User: The target is acylphosphatase: MTKALRINVTGRVQGVGFRYTAQQKASRLRLTGWVRNERDGSVEIRAEGEPEQLAALLDWLEAGGPPCSRISRIDHFPVEPQGTFSRFSVEY
The starting nanobody, numbered sequentially like the target, is: QVQLVESGGGLVQAGGSLRLSCVVSGSTIGRYNVGWYRQAPGKQRELVAAISDDDRIIYVDSVKGRFTISKDNAKKTVYLQMNSLKPEDTADYFCNLWPWGTIGNDVWGQGTQVTVSS

Modelled complex:
């Protein structure tokens, strides 16, 4: 059954290829949604898909995420799926 | 088995205030993320504010400066103080709690209706 998460990632996460790497990882996990930079320096992710793939995304972030980034904090929020995304995209 | 009882909603004019309460039974709340969600008619349930399991507070942009989330671990109660209410805040309001790693919240209370008239 499709689930959704909103995820906020804090640290040295902008300007280091984070969004591109997250898009590639989420796409390999067959997740849909988006990743974007926030004005406060954090990265926001909305991911939709199967619970196991969402858990794998969280595990990947907890393990350090993109190799050139330095994650200091991950917050995640279960949300309802919109069901409107056909792919995982970078938003600007 | 966790139960969530929201209260404090009502009809209020724009610019007014309400304080919502959520009493949690069947669990403690001090080691969990807790939050308030809302669902406007015809829309999906959306996050409004949260307190992380290490007490960091997050608000969505539309409510920053107007809403304040708080909790009382001893009373197992989560609060949402809503000031400067706007008609777009009209929704059913729900609380929940989740440990880190939770993918979906499966248990919900009945919610409490907030209606803001212009």
């Amino acid at each position: 059954m499709t689930k959704a998460l909103r995820i906020n990632v804090t640290g040295r996460v902008q300007g280091v290829g984070f969004r591109y790497t997250a898009q590639q990882k989420a796409s390999r996990l067959r997740l849909t949604g988006w990743v974007r930079n926030e004005r406060d320096g954090s990265v926001e992710i909305r991911a939709e898909g199967e619970p196991e793939q969402l858990a794998a995304l969280l595990d990947w972030l907890e393990a350090g995420g993109p190799p050139c980034s330095r994650i200091s904090r991950i917050d995640h929020f279960p949300v309802e799926p919109q069901g409107t995304f056909s792919r995982f995209s970078v938003e600007y | 088995q966790v139960q969530l009882v929201e209260s404090g909603g009502g009809l209020v004019q724009a610019g007014g205030s309400l304080r919502l309460s959520c009493v949690v039974s069947g669990s403690t709340i001090g080691r969990y993320n807790v939050g308030w969600y809302r669902q406007a008619p015809g829309k999906q349930r959306e996050l409004v504010a949260a307190i992380s399991d290490d007490d960091r507070i997050i608000y969505v942009d539309s409510v920053k400066g107007r809403f304040t989330i708080s909790k009382d671990n001893a009373k197992k109660t989560v609060y949402l103080q809503m000031n400067s209410l706007k008609p777009e805040d009209t929704a059913d309001y729900f609380c929940n709690l989740w440990p880190w790693g939770t993918i979906g919240n499966d248990v919900w209370g009945q919610g409490t209706q907030v209606t803001v008239s212009s």

Reply: All structures and binding outcomes here are computed predictions, not measurements.

User: What does the binder replacement W98T do?

Reply: It scores far below the starting design. In CDR3, W98 hydrogen-bonds to the target's H76 backbone and lies against F77 and P78. With threonine, no reliable binding arrangement emerges, suggesting that the large ring is an anchor.

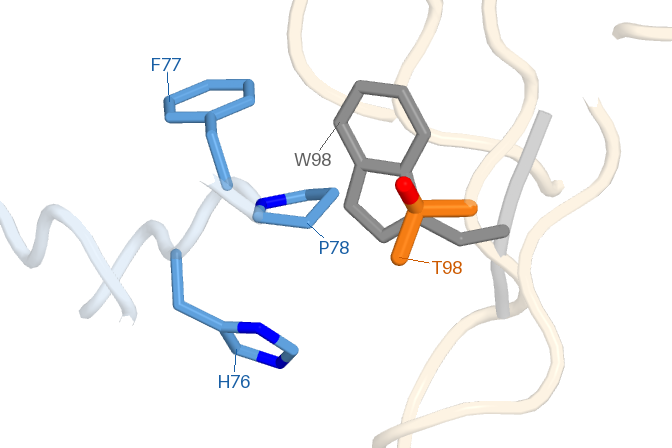
W98T beside target H76, F77 and P78, with the old side chain gray, the new one orange and target residues blue. Here and below, any dashes link polar atoms that lie close in one sampled model; the discussion ignores those that don't recur across predictions.

User: And P99K, next door?

Reply: Predicted binding is stronger, making this the best design so far. Either residue only grazes target H76. Elsewhere, binder W100 gains a hydrogen bond to target D59, while binder G101 and T102 lose backbone bonds to H76. Removing proline may let the loop settle differently.

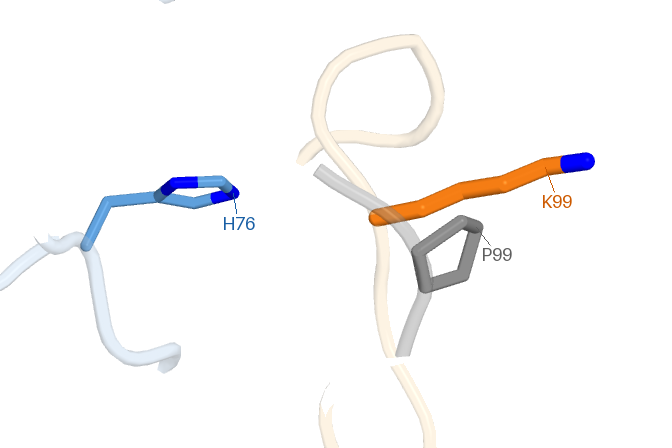
P99K beside target H76.

User: What about N33V in CDR1?

Reply: It ranks lower. Asparagine brushes target H76, whereas valine rests against F77. Binder R31 gains a salt bridge to target E62, but W100 loses its bond to target D59, which may outweigh the gains.

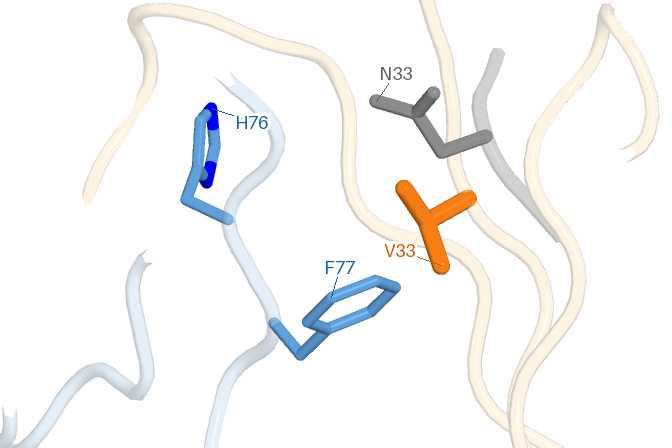
N33V with target H76 and F77.

User: How does D54E/R56K/W98Y/I103R fare?

Reply: This candidate ranks far lower and cannot be placed reliably. Previously, binder D54 and R56 meet target R73, W98 holds target H76 to P78, and I103 nestles among target L5, P51, L54 and A55. Putting charge into that nonpolar patch or losing tryptophan could hurt, but neither is isolated.

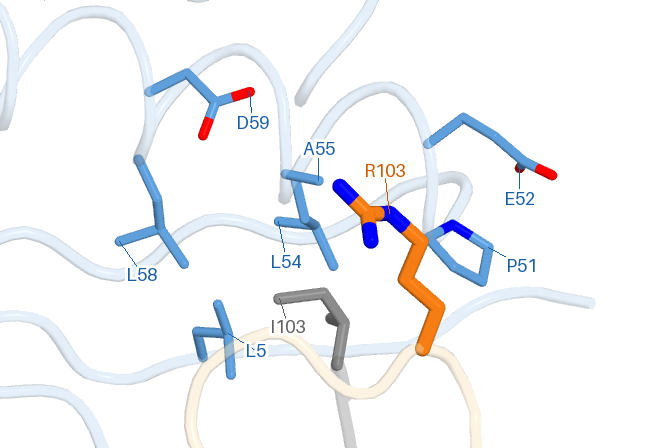
I103R with target L5, P51, E52, L54, A55, L58 and D59.

User: What does I29L do?

Reply: Predicted binding is essentially unchanged, so I29 stays. Neither side chain at this CDR1 position makes lasting contact with the target.

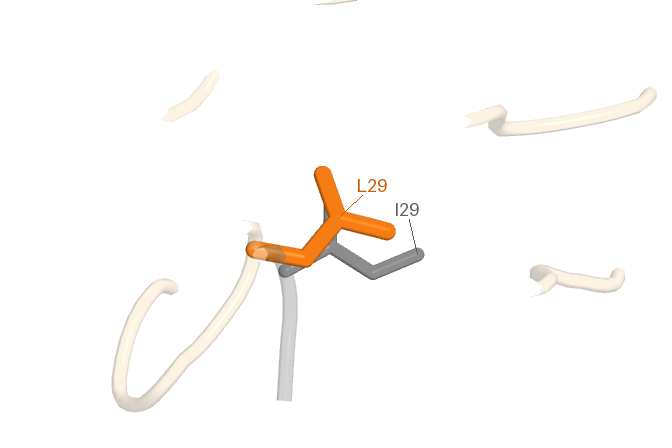
I29L, with no target residue near enough to draw.

User: And G101K in CDR3?

Reply: It is predicted to stabilize the complex and is carried forward. Glycine has no consistent contact, whereas lysine lies along target L58, forms salt bridges with D59 and E62, and bonds through its backbone to H76. Its long, positively tipped chain seems well matched to this acidic helix. Binder W100 also switches its hydrogen bond from target D59 to E62.

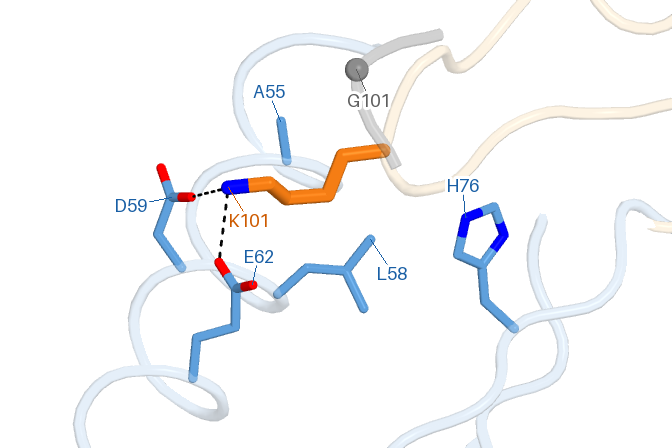
G101K with target A55, L58, D59, E62 and H76.

User: What happens with A50L/I58V/K101D/D106G?

Reply: The modelled interface deteriorates, and the nanobody sits differently. Binder positions 50 and 58 leave target F77 for the area around Y20, T21 and Q24, while 101 and 106 disengage. Aspartate may be repelled by target D59 and E62, though any of the replacements could contribute.

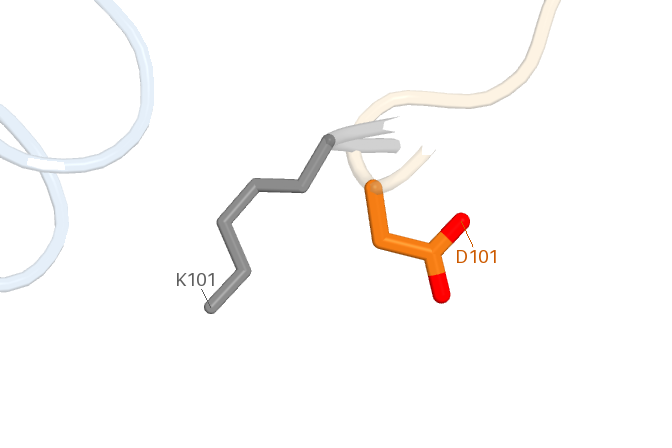
K101D, with the old binder laid onto the new pose and no target residue near enough to draw.

User: How about S52P in CDR2?

Reply: It scores below the best design so far. Serine's hydrogen bond to target R73 gives way to contact with D75, and binder W98 stops packing against target H76. Proline's rigid backbone may suit this loop poorly.

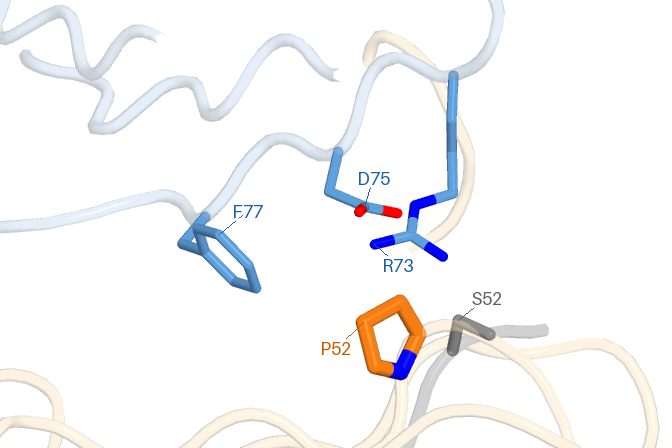
S52P with target R73, D75 and F77.

User: And S52W?

Reply: It ranks about level and is not kept. Tryptophan trades the R73 bond for contact with target D75, H76 and F77. Binder Y37 gains contact with F77, but A50 and I58 lose theirs, so the changes may cancel.

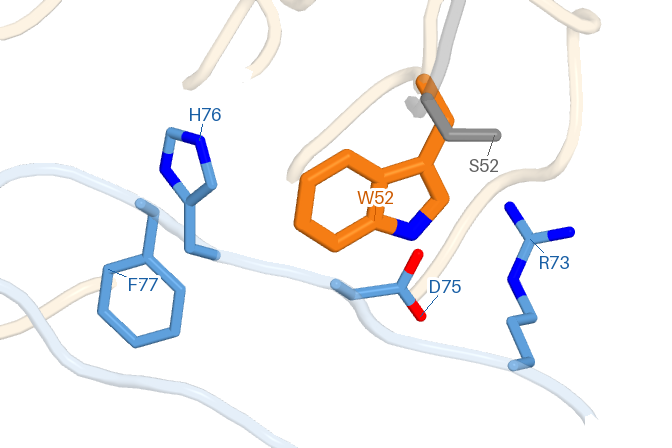
S52W with target R73, D75, H76 and F77.

User: What comes of A50W/K101I/I103T/D106N?

Reply: Predicted binding is much weaker. Binder W50 reaches target F77 and P78, while N106 only skims P78. Binder I101 takes over the nonpolar patch as T103 lets go, and both the lysine salt bridges and W100's bond to target E62 vanish. Losing that hold on the acidic helix plausibly contributes.

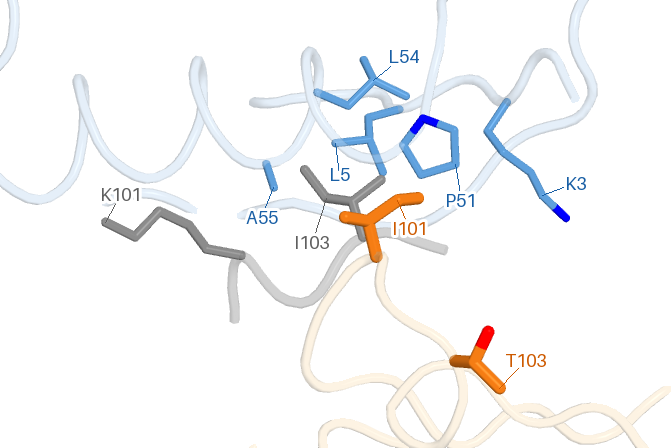
K101I/I103T with target K3, L5, P51, L54 and A55, the old binder laid onto the new pose.

User: And W100R/K101N/I103A/D106W?

Reply: This candidate ranks lower. Binder R100 forms a salt bridge with target E62 but lacks tryptophan's contacts with L58, I74 and H76. Binder N101 has no salt bridges, and A103 leaves the nonpolar patch. Spreading W106 over target K3, L5 and P78 apparently does not compensate.

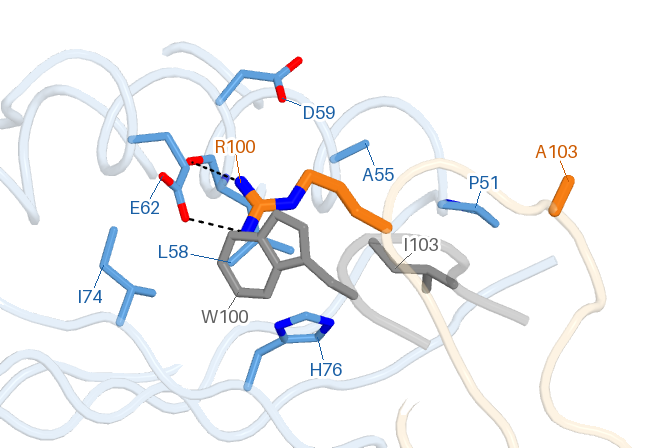
W100R/I103A with target P51, A55, L58, D59, E62, I74 and H76.

User: What does N96W do in CDR3?

Reply: It is predicted to destabilize the complex. Tryptophan presses against target P78, which asparagine hardly reaches, so the contacts do not explain the decline.

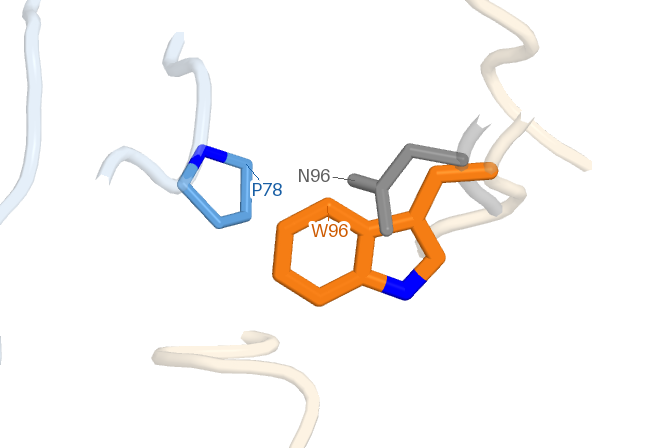
N96W beside target P78.

User: How does I103P fare?

Reply: Predicted binding is weaker. Proline still meets target L5, P51, L54 and A55 but loses K3. Its constraint on the backbone may matter more than that lost contact.

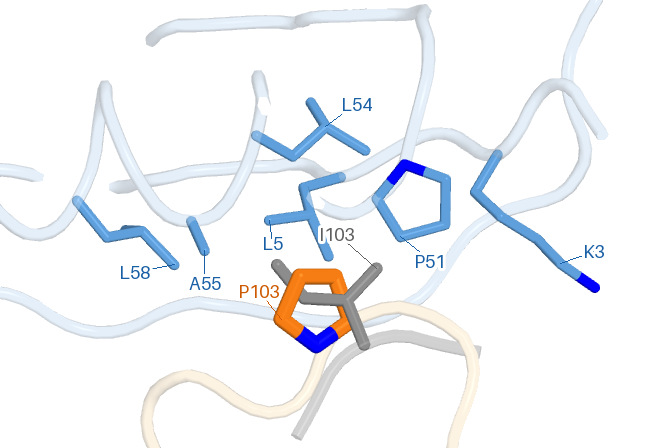
I103P with target K3, L5, P51, L54, A55 and L58.

User: What about S52I/I58H/N96S/I103V?

Reply: The modelled interface improves, and this becomes the best design so far. In CDR2, I52 exchanges the bond to target R73 for contact with D75 and F77, while H58 keeps target F77, adds N8 and hydrogen-bonds to D75. Binder D54 loses its salt bridge to R73.

In CDR3, S96 stays at the fringe of target P78, and V103 keeps target P51, L54 and A55 but drops K3 and L5. The new CDR2 contacts may explain the gain, although no replacement is tested alone.

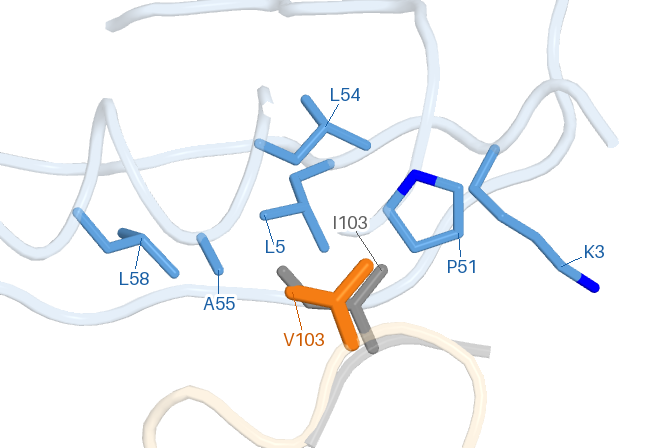
I103V with target K3, L5, P51, L54, A55 and L58.

User: And D106P in CDR3?

Reply: It scores below the best design so far. Both residues rest on target P78, so the contacts offer no explanation.

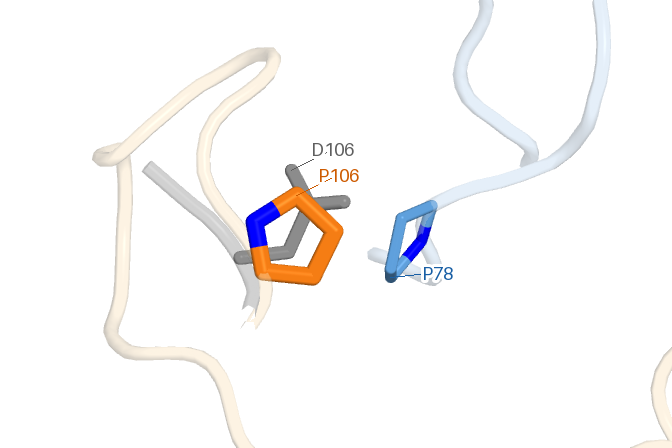
D106P beside target P78.

User: What happens with W98S/K99R/K101L/V103I?

Reply: It ranks far lower, with no dependable model of the complex. Serine lacks the ring that covers target H76 to P78, and leucine cannot form salt bridges with D59 and E62. These look more damaging than the conservative replacements at 99 and 103, but the effects cannot be separated.

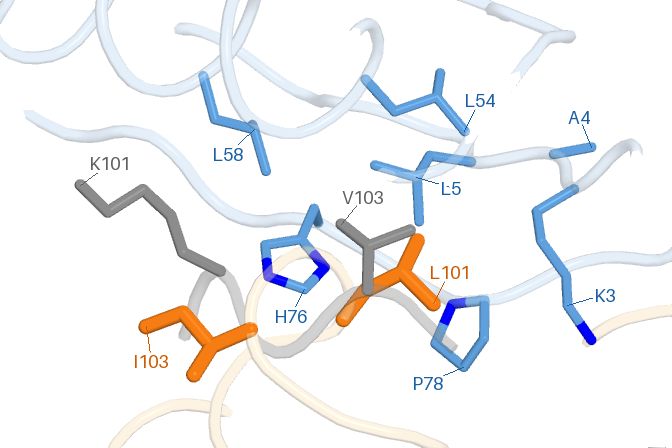
V103I/K101L with target K3, A4, L5, L54, L58, H76 and P78, the variant laid onto the earlier design's pose.

User: And D106E?

Reply: It scores about the same, so D106 stays. Glutamate preserves both the charge and the contact with target P78.

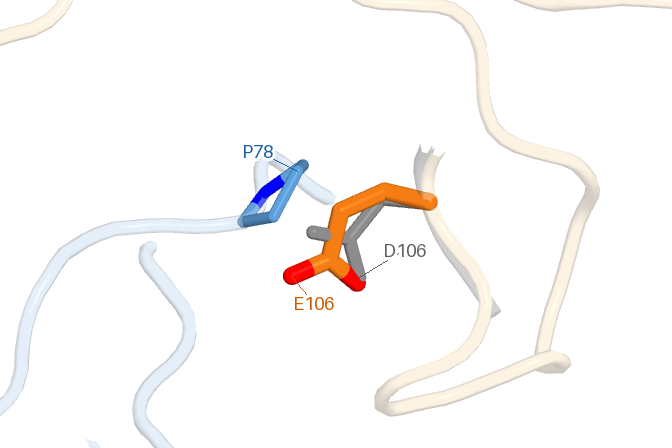
D106E beside target P78.

User: Which design is best overall?

Reply: The one carrying S52I/I58H/N96S/P99K/G101K/I103V ranks far higher than the start, and its interface is predicted with confidence.

Its sequence is: QVQLVESGGGLVQAGGSLRLSCVVSGSTIGRYNVGWYRQAPGKQRELVAAIIDDDRIHYVDSVKGRFTISKDNAKKTVYLQMNSLKPEDTADYFCSLWKWKTVGNDVWGQGTQVTVSS

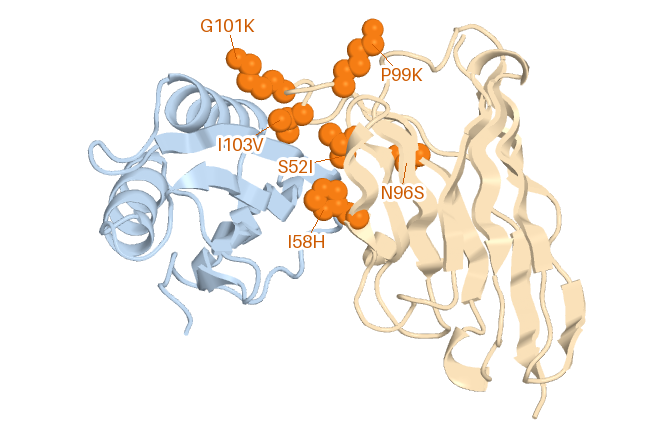
The final complex, with the target pale blue, the binder pale orange and side chains that differ from the start as orange spheres.

User: What does this target want from a binder?

Reply: The predictions favor covering the target's D75 to P78 strand and the neighboring helix. In CDR3, that means tryptophan at 98 against the strand, tryptophan at 100 spanning strand and helix, lysine at 101 facing target D59 and E62, and valine or isoleucine at 103 in the nonpolar patch. Lysine is favored over proline at 99, probably indirectly.

In CDR2, the favored combination includes nonpolar I52 and hydrogen-bonding H58 around target D75 and F77. Framework Y37, Q44 and R45 extend the interface along target P78 to Q82, though no alternatives are tested there.

The predictions disfavor proline at binder positions 52, 103 and 106, and extra bulk alone brings no benefit at 52 or 96. Every candidate that replaces K101 ranks lower, and every one that replaces W98 ranks far lower, though only W98T isolates such a loss.